Side-chain replacements in a minibinder against a DUF2513 protein

The target is a DUF2513 domain-containing protein from Pseudomonadaceae.

Target sequence: MKRDWELIRELLLQIEALETGHHFYPQQVGEHSAESVSYHIHLMCQANLIECSQHHPWNGAPVSIANGLTLTGHDLLDGIREDALWEAKKAFLQARAGGITYEGLKNAPTADSMLFASRGSEEGHNGHVYN

Starting binder sequence: NFKFPNGKTAAENQREYEARQTLIEFLNLIVAAATKLLRKYERASRKGRADKRKVRRLLRLTRLALRNAKGLDQRIARKFKRIERRLERLLQ

Structure prediction before any mutation:
């Protein structure tokens, strides 16, 4: 299965909206099958974007369940929550990198750090940020 | 290495120029996306269906982008100022 960043963004929003003590068990989301959603929740767990637990069905493989966003998940969502910023980031990354990656989203300008141009004067390693 | 009067090498000056051009490119992409959304919100407002929460979110982004544009490109800054005023009217 391929990563779908629109699905990841939607899952971040739905998991953020969970009430205290609730969890998100993999299920169909829009046109995305429960299987695809389960795969993406697993990836998001591995990336430390969401807090996860394992549900062990009686006769199936373990399933990752989302319990909430991590701090990292909140920070990522805040950088892509706004529709105009999300569209601009997708267009920017498509033009510059040929597609969207997690590293590309982290390094793209955000609403809070549109000082990307000033980083070009830093000595040494690219991508180092002093905010 | 040769340094220009600003105390920087040719490579440093080129990197800074490219970084400024990259941010200008990104701000123009935000102008395009924000304009499309603004037109959508204006249509919804005329039908009595405005979602003021979405309008406030776009306004916050617009103000942040305007602050960055003022230091880079006055043409882009004027575009964001116009978007800002139109969004503010939707919240009145």
């Amino acid at each position: 299965m391929k990563r779908d960043w629109e699905l990841i963004r939607e899952l971040l929003l739905q998991i953020e909206a969970l009430e205290t003590g609730h969890h998100f068990y993999p299920q169909q989301v829009g046109e995305h099958s429960a299987e695809s959603v389960s795969y993406h929740i697993h990836l998001m767990c591995q990336a430390n974007l969401i807090e996860c637990s394992q549900h062990h069905p009686w006769n199936g493989a373990p399933v990752s369940i989302a319990n909430g966003l991590t701090l990292t998940g909140h920070d990522l969502l805040d950088g892509i929550r706004e529709d105009a910023l999300w569209e601009a980031k997708k267009a920017f990354l498509q033009a510059r990198a040929g597609g969207i990656t997690y590293e590309g989203l982290k390094n793209a300008p955000t609403a809070d750090s549109m000082l990307f141009a000033s980083r070009g004067s830093e000595e040494g390693h690219n991508g180092h940020v002093y905010n | 290495n040769f340094k220009f009067p600003n105390g920087k090498t040719a490579a440093e000056n080129q990197r800074e120029y490219e970084a400024r051009q990259t941010l200008i490119e990104f701000l123009n992409l935000i102008v395009a996306a924000a304009t499309k959304l603004l037109r959508k919100y204006e249509r919804a407002s005329r039908k009595g269906r405005a979602d003021k929460r979405k309008v406030r979110r776009l306004l916050r982004l617009t103000r942040l982008a305007l602050r960055n544009a003022k230091g880079l490109d006055q043409r882009i800054a004027r575009k964001f100022k116009r978007i800002e005023r139109r969004l503010e009217r939707l919240l009145q």

However plausible, the structures and binding effects described here are computed predictions, not measurements.

(1) With the starting design as the incumbent, I30L raises predicted affinity for the target. In the binder's first helix, Ile30 lies against target Met114, whereas Leu30 meets target Ala84 and Ala88. The binder shifts, bringing its Phe26 against target Thr110 and letting its Asn68 hydrogen-bond to the backbone of target Ala111, while its Leu61 leaves target Ala84. Leucine branches farther from the backbone, which may suit the shallow alanine surface. This mutant becomes the incumbent.

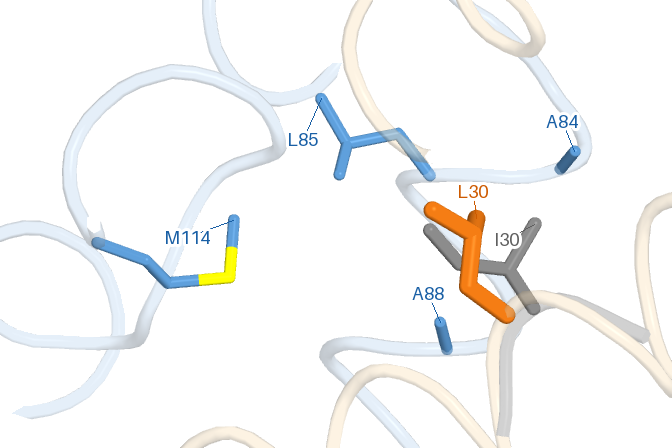
I30L, with the old side chain in gray, the new one in orange, and target Ala84, Leu85, Ala88 and Met114 in blue. Only one of the repeated predictions is pictured each time, with dashes for its possible hydrogen bonds; the discussion ignores those that don't recur across predictions.

(2) L29V pushes predicted binding sharply downward. Leu29, in the binder's first helix, spans target Ala88, Ala91 and Phe92, but valine reaches only Ala88. The shorter side chain probably leaves this hydrophobic patch poorly covered, and contacts gained as the binder moves, such as its Ala33 with target Ala88, do not compensate.

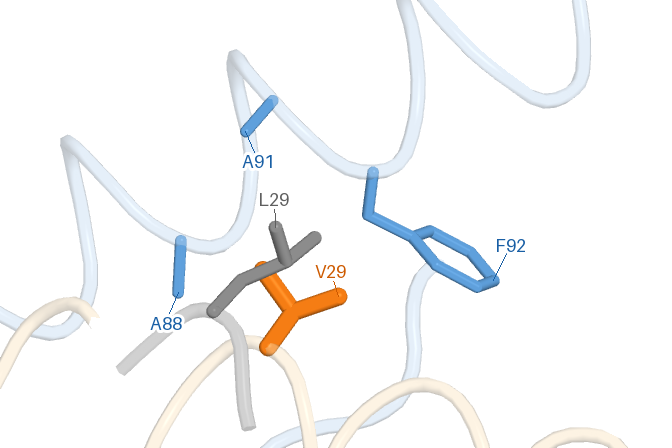
L29V beside target Ala88, Ala91 and Phe92.

(3) With F26T in place, modelled binding falls steeply. Binder Phe26 nests among target Leu85, Ala88, Lys89, Phe92, Pro109 and Thr110. The mutant cannot be placed reliably on the target, so its contacts are unknown, but a small, polar threonine presumably cannot fill the space of the ring.

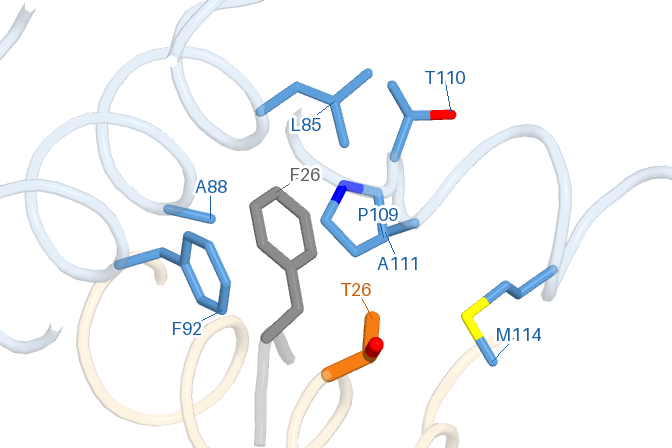
F26T among target residues including Leu85, Ala88, Phe92 and Pro109.

(4) Relative to the incumbent, P5V keeps predicted affinity near baseline. Neither proline nor valine at this binder loop position makes lasting contact with the target. Binder Leu37 parts from target Asp83 and Ala84 at no evident cost, and the replacement is not retained.

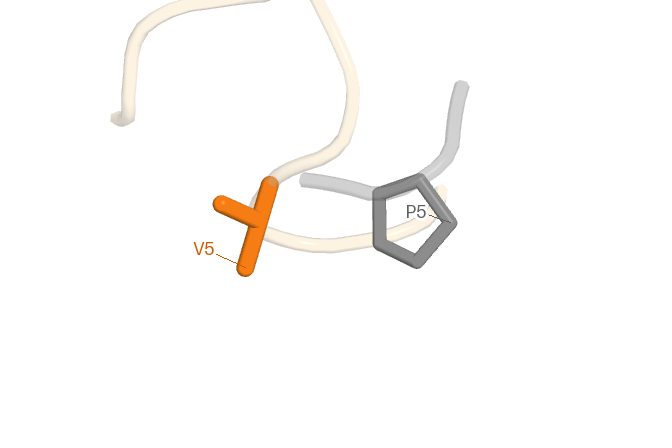
P5V, with the old binder overlaid on the new pose and no target residue near enough to draw.

(5) L64E/N68I drives computed binding downward. In the binder's second helix, Glu64 only grazes target Ala111, as the leucine does. Binder Ile68 stays against target Met114 but lacks the asparagine's hydrogen bond to Ala111, and binder Phe26 moves from target Thr110 to Met114. A charge beside a nonpolar surface may be unfavorable, although the effects of the two replacements cannot be separated.

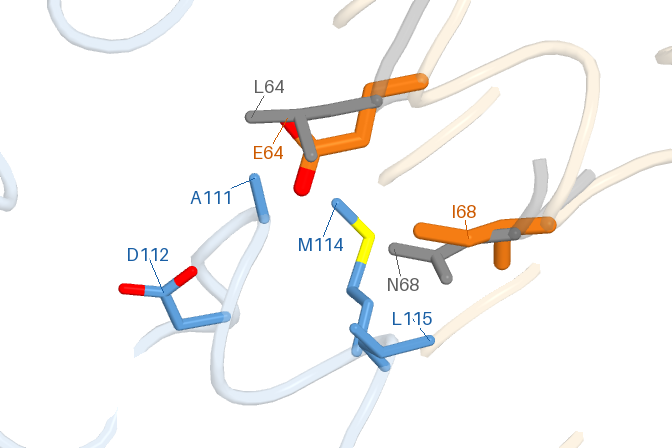
L64E/N68I near target Ala111, Asp112, Met114 and Leu115.

(6) With T22W in place, predicted binding falls. Thr22, in the binder's first helix, rests against target Phe92 and Arg96 and hydrogen-bonds to the arginine. Tryptophan keeps both neighbors but loses the bond, suggesting that bulk is no substitute for a polar partner to Arg96.

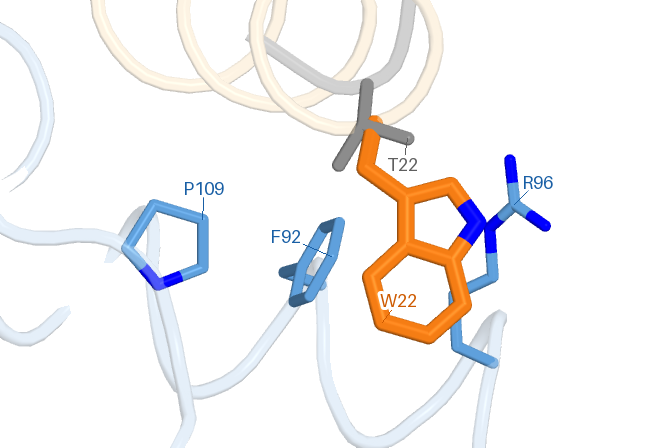
T22W beside target Phe92, Arg96 and Pro109.

(7) Against the incumbent, P5I leaves expected affinity about where it is. Like proline, isoleucine in this binder loop finds no stable partner on the target, which probably explains the indifference. The incumbent stands.

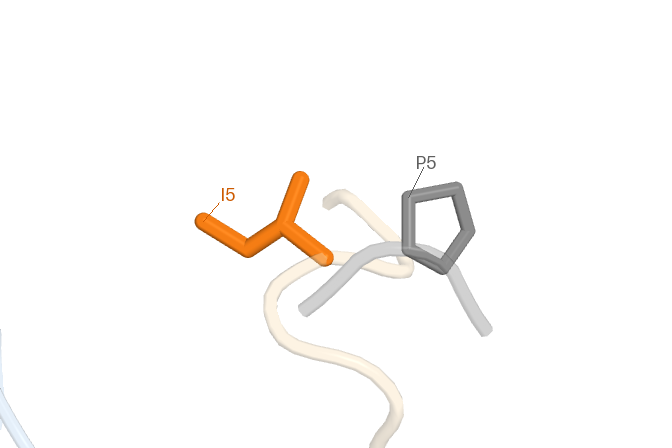
P5I, with the old binder superimposed on the new pose and no target residue within drawing range.

(8) L23A/L29A pushes modelled binding downward. Binder Ala23 scarcely reaches target Met114, against which Leu23 sits, and binder Ala29 keeps target Ala88 but gives up Ala91 and Phe92. The binder resettles with its Ala33 against target Glu87 and Ala88. Reduced hydrophobic burial is the likely cause, though the share of each replacement is unknown.

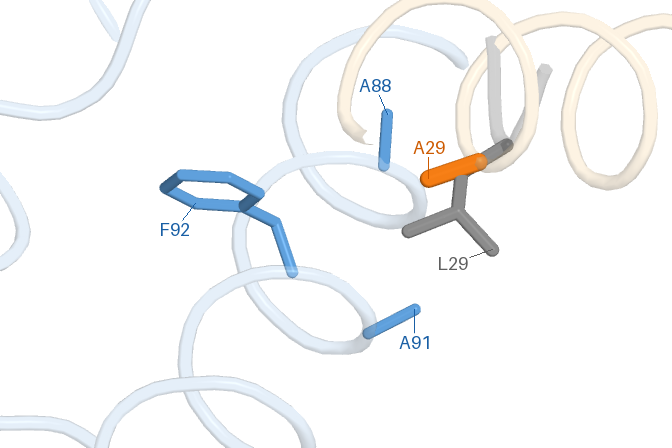
L29A facing target Ala88, Ala91 and Phe92.

(9) With E25W in place, computed binding falls a long way. Glu25, in the binder's first helix, leans on target Phe92 and forms a salt bridge with target Arg96. No dependable arrangement of the complex emerges for the mutant. Tryptophan cannot supply the charge pair and may also crowd the site.

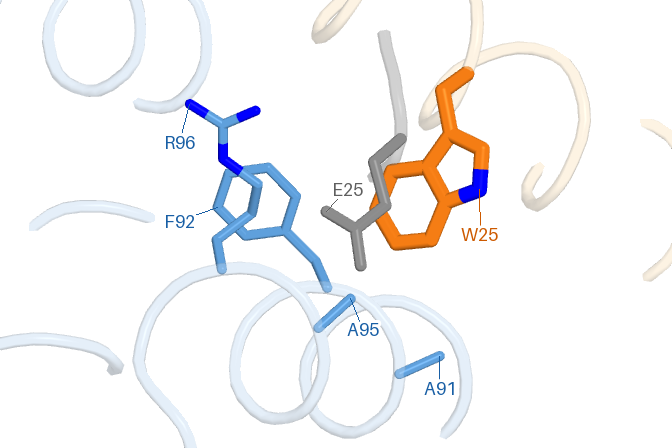
E25W near target Ala91, Phe92, Ala95 and Arg96.

(10) With the incumbent as the baseline, L29W lowers predicted affinity. Tryptophan retains the leucine's contacts with target Ala88, Ala91 and Phe92 and adds Ala95. However, the binder shifts: its Phe26 and Leu30 gain target Met114, while its Phe26 loses target Thr110 and its Asn68 loses the bond to target Ala111. The large ring may buy local contact at the expense of overall fit.

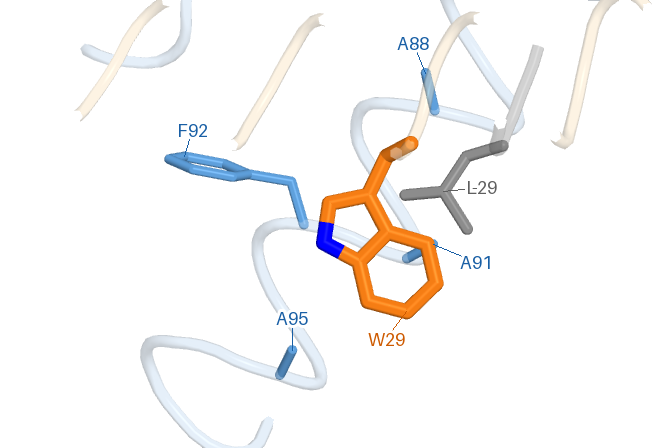
L29W beside target Ala88, Ala91, Phe92 and Ala95.

(11) In essence, L58K/N68V moves predicted binding neither way. Binder Leu58 only brushes target Glu82 and Ala84, whereas Lys58 forms salt bridges with target Glu82 and Asp83. Binder Val68 touches target Met114 and Ser118 but forfeits the bond to Ala111. In the shifted complex, binder Tyr41 also hydrogen-bonds to target Asp83. Gains and losses may cancel, and neither replacement is carried forward.

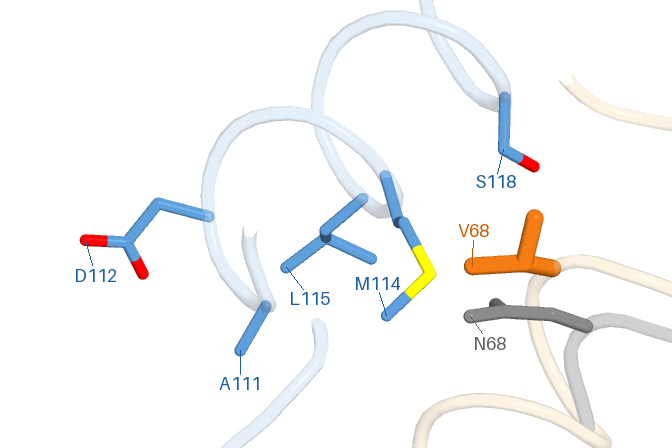
N68V among target Ala111, Asp112, Met114, Leu115 and Ser118.

(12) With L27Q in place, modelled binding stays level. Binder Leu27 has no persistent target contact in the incumbent, and glutamine merely skims target Ala111, so the position appears peripheral. A new hydrogen bond from binder Asn68 to the backbone of target Asp112 brings no clear benefit, and the mutant is set aside.

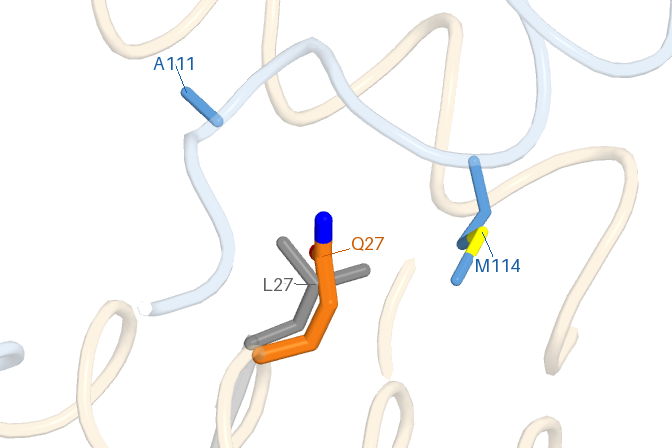
L27Q near target Ala111 and Met114.

(13) Compared with the incumbent, K3R/P5I holds computed affinity near baseline. Binder Lys3 makes glancing contact with target Val129, while Arg3 has no steady partner, nor does either residue at binder position 5. Although the binder shifts, these loop positions seem to contribute little, and the incumbent remains.

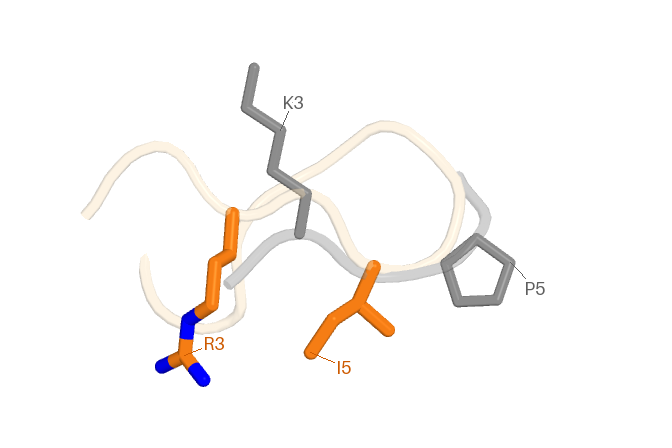
K3R/P5I, with the old binder laid over the new pose and no target residue close enough to show.

(14) P5L/T22E leaves predicted binding essentially unmoved. Binder position 5 remains unengaged, while binder Glu22 keeps the contacts with target Phe92 and Arg96 and exchanges the threonine's hydrogen bond for a salt bridge to Arg96. Taken with T22W, this suggests that either kind of polar pairing suffices. The replacements are not kept.

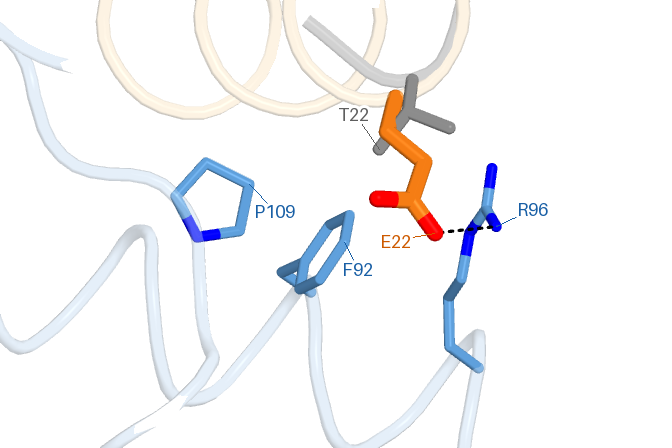
T22E beside target Phe92, Arg96 and Pro109.

(15) With L23F/F26M in place, expected binding falls sharply. Binder Phe23 keeps target Met114 and adds Pro109. Binder Met26 retains target Ala88, Lys89, Phe92 and Pro109 but loses Leu85 and Thr110 as the complex rearranges. Loss of the ring at position 26 is an explanation consistent with F26T, though added bulk at position 23 could also contribute.

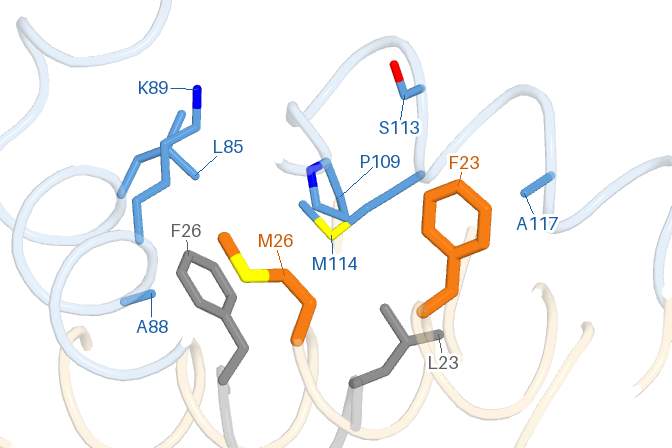
L23F/F26M among target residues including Leu85, Ala88, Lys89, Pro109 and Met114.

(16) With the incumbent as the baseline, L37F/N68I raises predicted affinity. Binder Phe37 keeps the leucine's contacts with target Asp83 and Ala84 and extends to Glu87. Binder Ile68 gives up the bond to target Ala111 but lies against Leu115 as well as Met114. The binder shifts, forming salt bridges from its Lys36 to target Glu87 and its Lys54 to target Asp83, while its Phe26 leaves target Thr110 and its Leu29 leaves target Ala88. Broader packing and new charge pairs plausibly explain the gain, which cannot be assigned to either replacement alone. Both are retained.

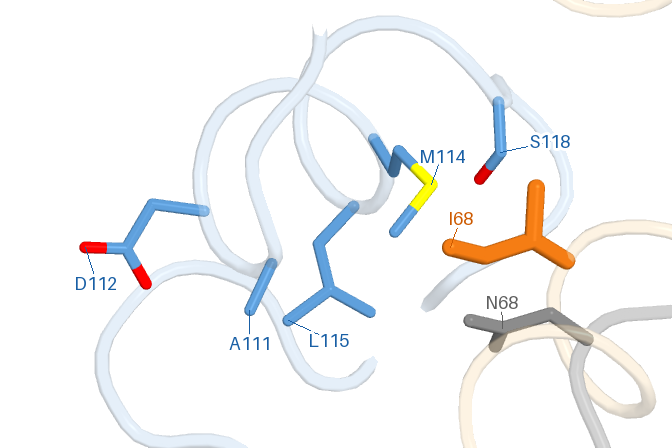
N68I beside target Ala111, Asp112, Met114, Leu115 and Ser118.

The best design overall is I30L/L37F/N68I, which has a confidently modelled interface and is predicted to bind far better than the starting design.

Final binder sequence: NFKFPNGKTAAENQREYEARQTLIEFLNLLVAAATKFLRKYERASRKGRADKRKVRRLLRLTRLALRIAKGLDQRIARKFKRIERRLERLLQ

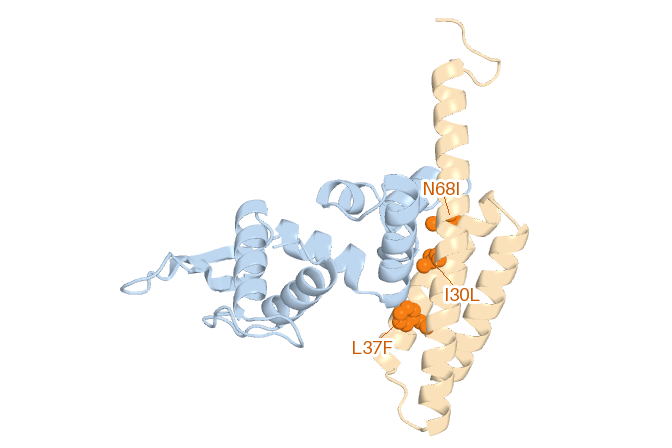
The final complex, with the target in pale blue, the binder in pale orange and the I30L/L37F/N68I side chains as orange spheres.

The predictions favor an interface centered on well-fitted hydrophobic side chains in the binder's first helix. These are phenylalanine at position 26, among target Leu85, Phe92 and Pro109; leucine at 29, against target Ala91 and Phe92; and leucine at 30, over target Ala84 and Ala88. Leucine at 23 covers target Met114, although its contribution is not isolated. Target Arg96 appears to need polar partners, supplied by binder Glu25 and by threonine or glutamate at binder position 22.

Around this center, the predictions favor the combination of binder Phe37, near target Ala84 and Glu87, with binder Ile68, against target Met114 and Leu115, while binder Lys36 and Lys54 pair with the target's acidic residues. Changes at binder positions 3, 5 and 27 make little predicted difference. The models argue against removing the ring at binder position 26, shrinking or enlarging Leu29, placing tryptophan at 22 or 25 and, less certainly, introducing a negative charge at 64.